The binder, an antibody Fv, covers a surface of helices, a connecting loop and neighbouring strands on a bacterial putative integron gene cassette protein. Nothing here is measured in a lab: structures and outcomes alike are computed.

Target: MTKLTTRDSNGHDVRIGDSIRVLSLDMDAFDFLQENERNDIESMIDEVFEVEDTYKSGTAKITKSLNRGRGRSETHTITLLPMQFQLVQSTLAGV

Starting design: VH: QVQLEQSGAEVKKPGSSVKVSCKASGPTSNRYADSWVRQAPGQGLEWMGRILPIASFSNYAQKFQGRVTFTADKSTATSYMELRSLKSEDTAVYYCARRNIENEDDPFDVWGLGTTVTVSS VL: DIVMTQSPLSLPVIPGEPASISCRSSQSLVNKNGNTTLDWYLQKPGQSPQLLIYLVSNRFSGVPDRFSGSGSGTDFTLTISRVEAEDVGVYYCLQRLNPPTKTFGGGTKLEIK

Predicted complex (target, then binder):
């Protein structure tokens, strides 16, 4: 693995497949969205997600899927800064 | 007036990925949304999803979830669409379209010229 | 998902005559702001789509007066009062009731007889 890790708010290594908890979001960045969109984004705080990707900037990508019923789903994908998440479960236990 | 410049045509094999860029020039703002829309030969327009670069926030059409990724570089005003696990039915022209998001009811503002992606063995 | 159905699929016209293109949605497109979130686009041959009408009836800047939009709820019409040769192309309606999701109609190809 060559480009594998970022770090969480405590400096722990985080890689693709790890579980992280969202600690914070900059809700001011979403103040122009409809209230339902803002509420859905805010609901991600304190939830646990699998890391889908990591970037050279040190950020981690996660997605929340919202089931709206009747075959409808919405996804909310966001890239988090290290200070915004905390490692919950590593996939590299025992390596 | 904002103008959108897209990367050049691509020829790809099945199973590979493609990454298309969309660079804005002209008056700039950090409050915008870039949408990606594709059009297969002889077919209509298909919305793929949207990115809000200011918030690093993306939404994908259900059909493309798991196969597409949008990214952006705010410093260069460039958005990217990467489509993975390409199949022949992914052959299409891929458009980016930008709108300012100061008003939730604003229409699409400006479109790129499109990027032709051909997937063949 | 909101289904958008356009008719006709193909519309041959004589220059100077009127044309009408229909778009129907599977549900009301009126959002909580009271706006009806239906737009019309034209894609001329070899070009990217261009906006004609937004929010049912508002002409975008630079769009000729011969284009008008009407309708409410689920039924919408784009009308061209006098078709000109430059109007050829494929017309699409677009719904954007629940951002971020957007859905295009299947398109109506306008051609000169």
């Amino acid at each position: 693995m060559t480009k594998l890790t970022t770090r969480d708010s405590n400096g722990h290594d985080v890689r693709i497949g790890d579980s992280i908890r969202v600690l914070s979001l900059d809700m001011d960045a979403f103040d122009f969205l409809q209230e339902n969109e803002r509420n859905d984004i805010e609901s991600m705080i304190d939830e646990v997600f699998e890391v889908e990707d990591t970037y050279k900037s040190g950020t981690a990508k996660i997605t929340k899927s919202l089931n709206r019923g009747r075959g409808r789903s919405e996804t909310h994908t966001i890239t988090l800064l290290p200070m915004q998440f905390q490692l919950v479960q590593s996939t590299l236990a025992g390596v | 007036q904002v103008q959108l410049e897209q990367s050049g045509a691509e020829v790809k094999k099945p199973g590979s990925s493609v990454k298309v860029s969309c660079k804005a020039s002209g008056p700039t703002s950090n409050r915008y949304a870039d949408s990606w829309v594709r059009q297969a030969p002889g077919q209509g327009l298909e919305w793929m999803g949207r990115i809000l670069p200011i918030a690093s926030f993306s939404n994908y059409a259900q059909k493309f979830q798991g196969r597409v990724t949008f990214t952006a570089d705010k410093s260069t005003a460039t958005s990217y669409m990467e489509l993975r696990s390409l199949k022949s039915e992914d052959t299409a022209v891929y458009y980016c379209a930008r709108r300012n998001i100061e008003n939730e009811d604003d229409p699409f503002d400006v479109w790129g010229l499109g990027t032709t992606v051909t997937v063949s063995s | 998902d909101i289904v958008m159905t356009q008719s006709p699929l193909s519309l041959p016209v004589i220059p100077g005559e009127p044309a009408s293109i229909s778009c129907r949605s599977s549900q009301s497109l009126v959002n909580k702001n009271g706006n009806t979130t239906l737009d019309w686009y034209l894609q001329k041959p070899g070009q990217s789509p261009q906006l004609l009408i937004y929010l049912v009836s508002n002409r975008f800047s630079g769009v000729p007066d011969r284009f008008s939009g009407s309708g409410s709820g689920t039924d919408f019409t784009l009308t061209i009062s006098r078709v000109e040769a430059e109007d050829v192309g494929v017309y699409y309606c677009l719904q954007r009731l629940n951002p971020p999701t957007k859905t295009f109609g299947g398109g109506t190809k306008l051609e000169i007889k």

Numbering is sequential along each chain. Binder residues are marked VH or VL, and unmarked residues belong to the target. Each design is built on and compared with the current lead, initially the starting design.

## Design 1

What does VH S56->L + VH I101->A do? VH S56, in CDR-H2, grazes T77, I78 and T79, while VH I101, in CDR-H3, rests against F32.

Result: Predicted affinity rises sharply, and both replacements are carried forward. VH L56 lies against T79 and forms a backbone-to-backbone hydrogen bond with it, and VH A101 still meets F32. Better pairing with the target strand may outweigh hydrogen bonds lost at T75 and H76, though neither replacement is tested alone.

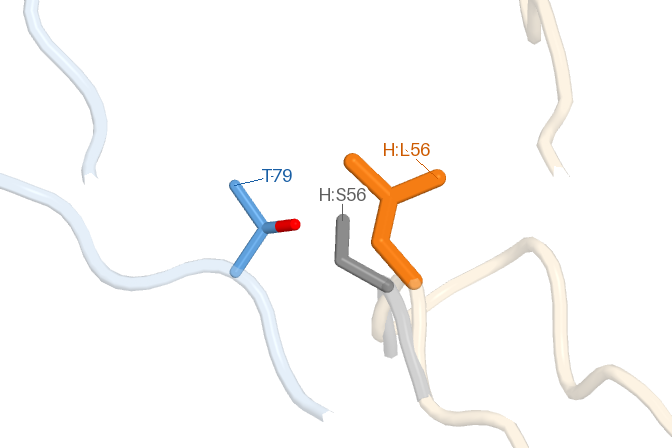
VH S56->L beside T79, with the old side chain gray, the new one orange and the target blue. Dashes in these pictures mark polar contacts in a single prediction; only those that persist from model to model count as bonds in the text.

## Design 2

How does VH F57->Y + VH E102->L + VL P99->S fare? VH F57 sits against F30, I41, H76 and I78, VH E102 has no stable partner, and VL P99 touches Q34 and E37.

Result: The modelled interface improves, and this becomes the current lead. VH Y57 keeps the ring's contacts and hydrogen-bonds to E37 and H76. VL S99 bonds to E37 and, through its backbone, to Q34 and N36, while VH L102 stays unengaged. Serine may suit this polar patch better than proline, but the credit cannot be divided.

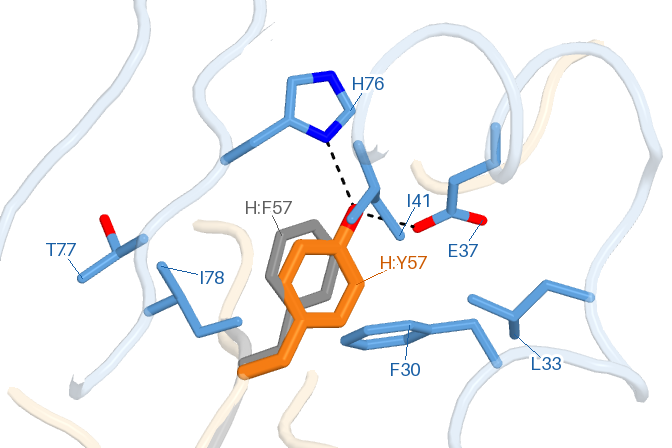
VH F57->Y with F30, E37, I41, H76 and I78.

## Design 3

What follows from VH N103->S + VL K32->S + VL T37->F? VH N103 brushes F32, and neither CDR-L1 residue holds the target steadily.

Result: The predicted effect is positive, and all three replacements are kept. VL F37 leans on Q34, while the serines add no contacts. Q34 also gains hydrogen bonds from VL N31 and the VL N98 backbone, and VH E104 pairs backbones with F32. A closer hold on this target loop plausibly helps, even though VH R31 lets go of D31 and F32.

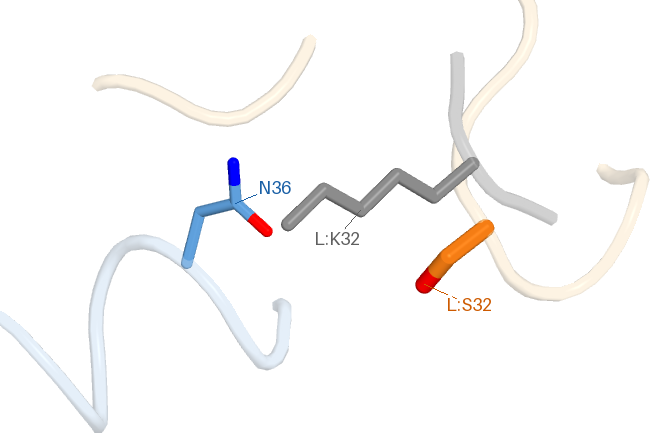
VL K32->S near N36.

## Design 4

What happens with VH N59->A + VH S103->Q? VH N59 hydrogen-bonds to the T75 backbone, and VH S103 only skims F32.

Result: Predicted affinity falls, so the current lead stands. VH A59 scarcely reaches T75 and H76, and VH Q103 remains marginal. Alanine's side chain cannot hydrogen-bond, so the lost link to the strand is a likely cause, although VL N31 also releases Q34.

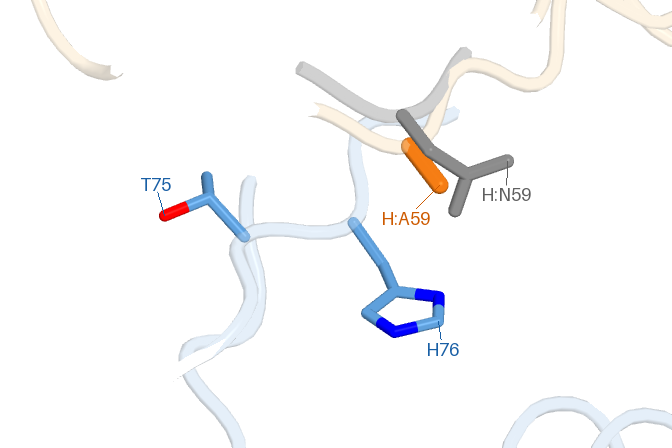
VH N59->A beside T75 and H76.

## Design 5

What is the effect of VH Y57->V + VL N31->G? VH Y57 contacts F30, I41 and I78 and both touches and hydrogen-bonds to H76. VL N31 bonds to Q34.

Result: The pair is computed to be unfavorable and is dropped. VH V57 retains only F30 and I78, and VL G31 has no lasting contact. Valine may be too short to span the hydrophobic patch as far as I41, though the glycine could also contribute.

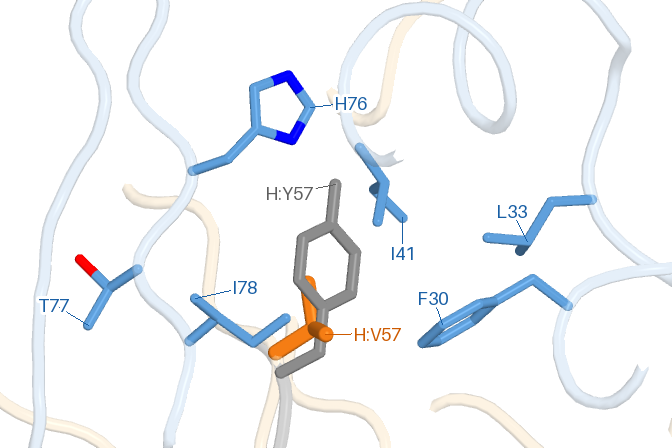
VH Y57->V with F30, I41, H76 and I78.

## Design 6

How does the interface respond to VL L97->W + VL S99->P in CDR-L3? In the current lead, VL L97 lightly touches Q34, and VL S99 now only grazes E37 and E74.

Result: The modelled interface deteriorates, and neither replacement is kept. VL W97 finds little to hold, while VL P99 presses against Q34 and E37. Elsewhere, VH Q62 loses G71, R72 and S73. A bulkier, stiffer loop may shift the binder away from that strand.

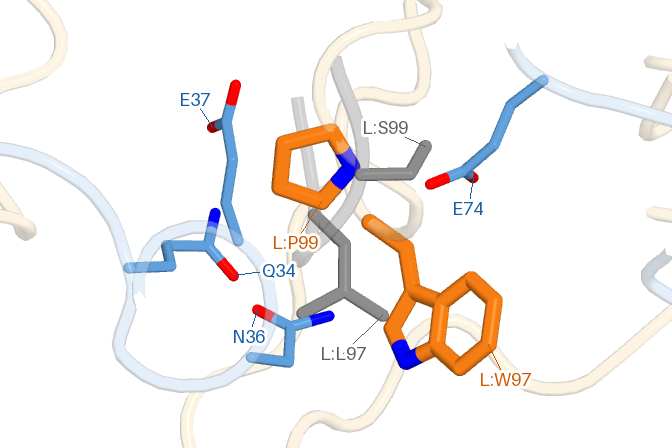
VL L97->W + VL S99->P with Q34, N36, E37 and E74.

## Design 7

What comes of VL N98->S + VL P100->S? VL N98 touches N36 and bonds to Q34 through its backbone, and VL P100 nestles against E37, E74 and H76.

Result: The predicted effect is negative, leaving the current lead in place. Both serines hydrogen-bond to E74 but give up the other partners, and VL R96 loses its bond to Q34. Polar bonds to E74 apparently cannot replace a fit that bridges helix and strand.

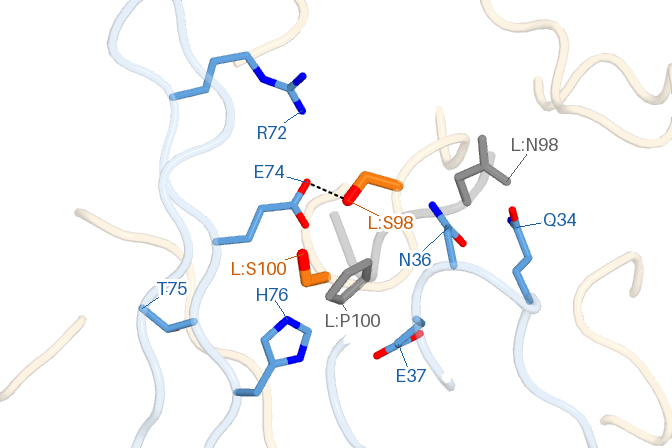
VL N98->S + VL P100->S with Q34, N36, E37, E74 and H76.

## Design 8

What does VH R99->M + VH L102->V do in CDR-H3? VH R99 lies against F32, which VH L102 just brushes.

Result: Predicted affinity is about level, and the current lead is retained. Both new side chains only skim F32, suggesting that neither the arginine's charge nor its packing is essential.

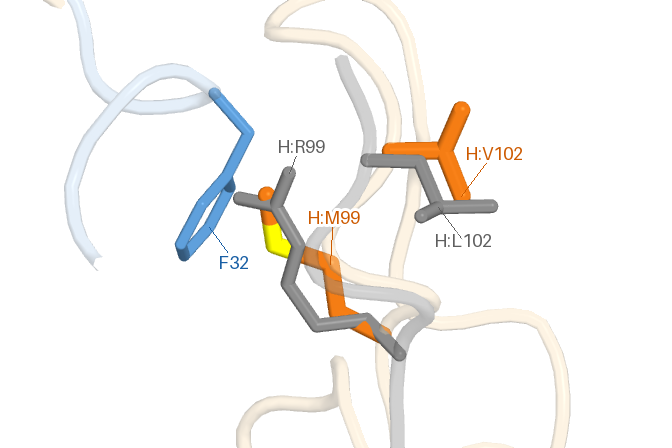
VH R99->M + VH L102->V beside F32.

## Design 9

How does VH N100->D + VH F108->Y + VL R96->T fare? VH N100 grazes F32, VH F108 has no regular target partner, and the VL R96 backbone bonds to Q34.

Result: Predicted affinity falls, and the set is discarded. VL T96 preserves the backbone bond, and neither new VH residue engages the target. However, VH R99 and VH E104 lose their hold on F32, and VH Q62 leaves R72. The harm may be indirect, through altered support for the binder's loops.

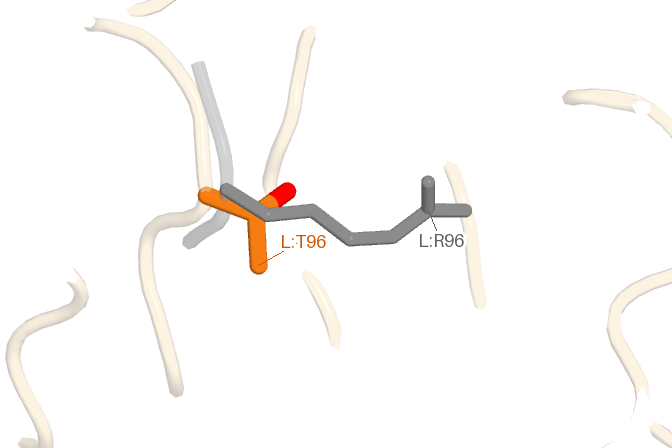
VL R96->T, with no target residue near enough to draw.

## Design 10

What follows from VH I54->V + VH Y57->L + VL R96->K? VH I54 skims A29, VH Y57 covers F30, I41, H76 and I78, and VL R96 has its backbone bond to Q34.

Result: The predicted effect is roughly neutral, so the current lead stays. VH V54 meets A29 and F30, VL K96 keeps the bond, and backbone pairing with T79 passes from VH L56 to VH A55. VH L57 holds F30 and, unlike valine, I41. Hydrophobic reach may therefore matter more here than an aromatic ring, although the other changes could be compensating.

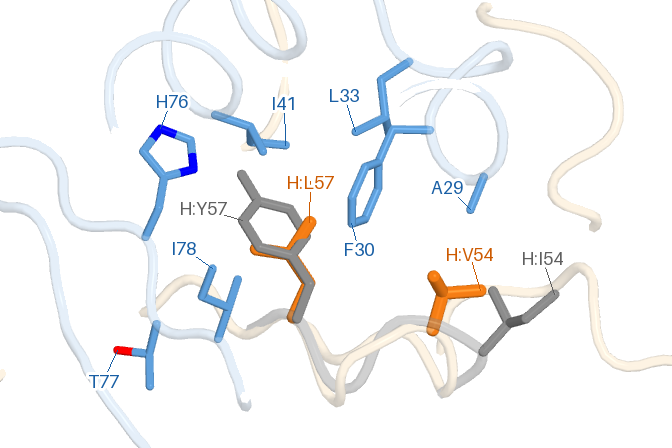
VH I54->V + VH Y57->L with A29, F30, I41, H76 and I78.

## Design 11

What happens with VL N98->K + VL P100->A? VL N98 engages Q34 and N36, and VL P100 rests on E37, E74 and H76.

Result: The combination is computed to be unfavorable and is set aside. VL K98 forms a salt bridge with E74 but also approaches the positively charged R68, and VL A100 hardly reaches E74. As with the serines, losing the original fit is the likely cost, perhaps compounded here by repulsion.

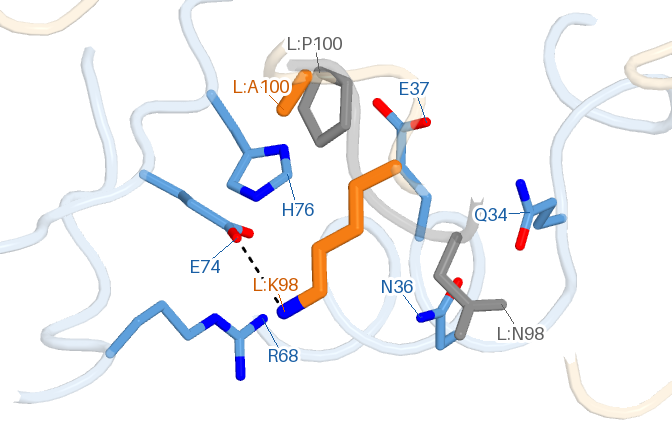
VL N98->K + VL P100->A with Q34, N36, E37, R68, E74 and H76.

## Design 12

What is the effect of VH I54->V + VH N100->S? The old residues make only glancing contact, with A29 and F32 respectively.

Result: The modelled interface holds about steady, and the current lead remains. Neither new residue has a stable partner, consistent with peripheral positions that accept modest trimming. The salt bridge from VH R31 to D31 returns without evident benefit.

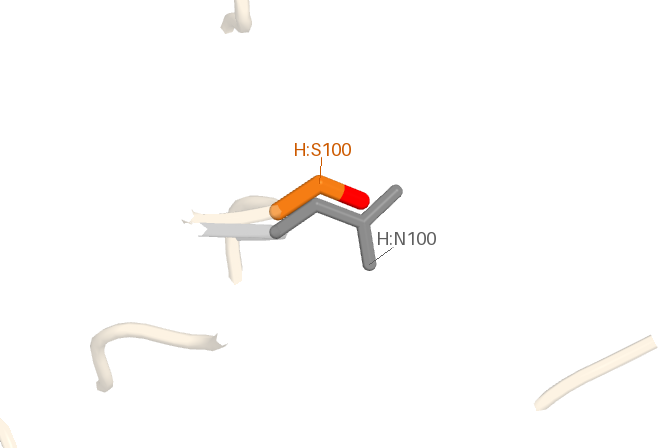
VH N100->S, with no target residue close enough to show.

## Design 13

What comes of VH L56->E + VH S58->H + VH R99->Y? VH L56 lies on T79 and pairs backbones with it, VH S58 pairs backbones with T77, and VH R99 touches F32.

Result: Predicted affinity falls steeply, and nothing is carried forward. VH E56 still touches and hydrogen-bonds to T79, but their backbone pairing is gone. VH H58 keeps its pairing and leans on T77, while VH Y99 leaves F32. Since methionine loosens that F32 contact harmlessly, disturbed strand pairing is a plausible cause, though the bulk of tyrosine or histidine may also matter.

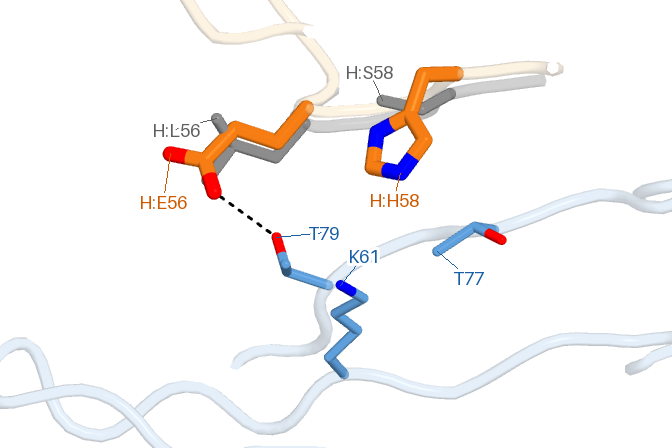
VH L56->E + VH S58->H with K61, T77 and T79.

## Design 14

How does VH R50->K + VL L97->G + VL S99->D fare? VH R50 forms a salt bridge with E37, VL L97 brushes Q34, and VL S99 grazes E37 and E74.

Result: The modelled interface deteriorates, so the current lead is unchanged. VH K50 maintains the salt bridge and VL G97 still brushes Q34, but VL D99 puts a negative charge beside E74. Repulsion is a reasonable explanation, with glycine's flexibility another possibility.

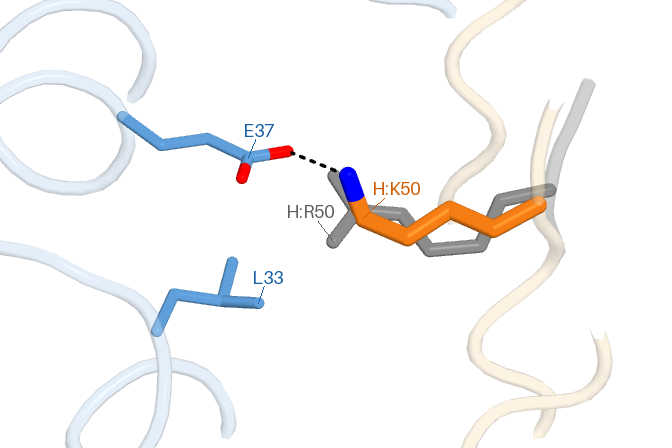
VH R50->K with L33 and E37.

## Design 15

What does VH L52->I + VH I54->G + VH Y57->F do? VH L52 contacts F30 and F32, VH I54 skims A29, and VH Y57 covers F30, I41, H76 and I78, hydrogen-bonding to H76.

Result: Predicted affinity is essentially unchanged, and the current lead stands. VH I52 adds L33, VH G54 makes no lasting contact, and VH F57 keeps the ring's packing without the hydrogen bond. The tyrosine hydroxyl thus seems dispensable, hinting that the gain in design 2 owes something to its other replacements.

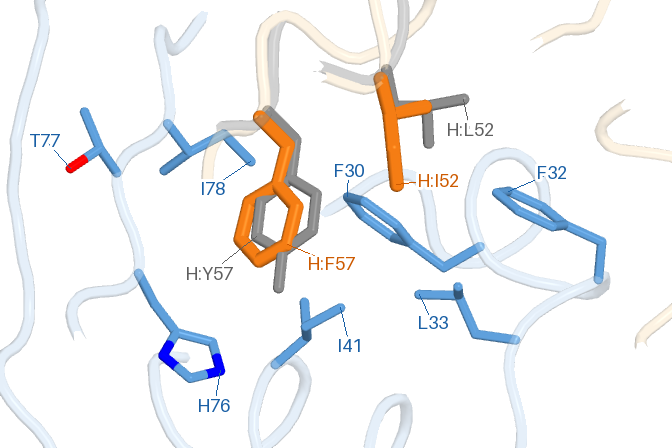
VH L52->I + VH Y57->F with F30, F32, L33, I41, H76 and I78.

## What the target wants

The best overall is design 3, whose modelled interface is confident and far better than that of the start. It carries VH S56->L + VH F57->Y + VH I101->A + VH E102->L + VH N103->S + VL K32->S + VL T37->F + VL P99->S.

Final design: VH: QVQLEQSGAEVKKPGSSVKVSCKASGPTSNRYADSWVRQAPGQGLEWMGRILPIALYSNYAQKFQGRVTFTADKSTATSYMELRSLKSEDTAVYYCARRNALSEDDPFDVWGLGTTVTVSS VL: DIVMTQSPLSLPVIPGEPASISCRSSQSLVNSNGNTFLDWYLQKPGQSPQLLIYLVSNRFSGVPDRFSGSGSGTDFTLTISRVEAEDVGVYYCLQRLNSPTKTFGGGTKLEIK

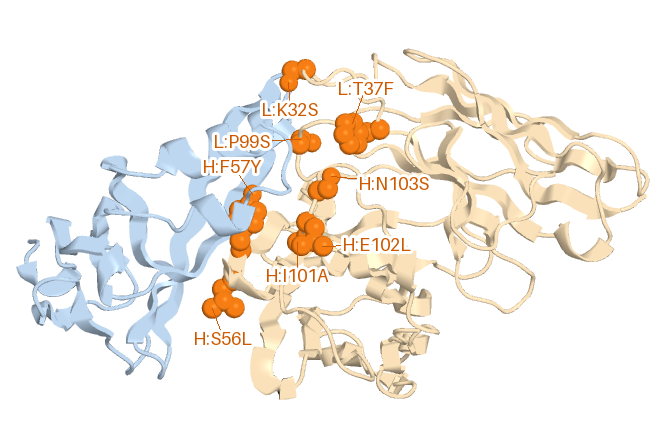
The final complex, with the target pale blue, the binder pale orange and side chains that differ from the start as orange spheres.

Because replacements come in groups, preferences at single positions are inferences. The predictions favor a CDR-H2 that hydrogen-bonds along the target strand's backbone, with leucine at VH 56 opposite T79, serine at VH 58 opposite T77 and asparagine at VH 59 reaching T75. They also favor an aliphatic residue at VH 52 against F30 and F32, and tyrosine, phenylalanine or leucine at VH 57 to span F30 and I41. Every design keeps a positive charge at VH 50, facing E37.

In VL, the predictions favor surrounding Q34, with an aromatic ring at VL 37 and hydrogen bonds nearby, and keeping asparagine, serine and proline at VL 98 to 100. They disfavor combinations that shrink VH 57 to valine, remove the VH N59 amide, break backbone pairing with T79, place an acid beside E74, or trade the fit of CDR-L3 for polar bonds to E74.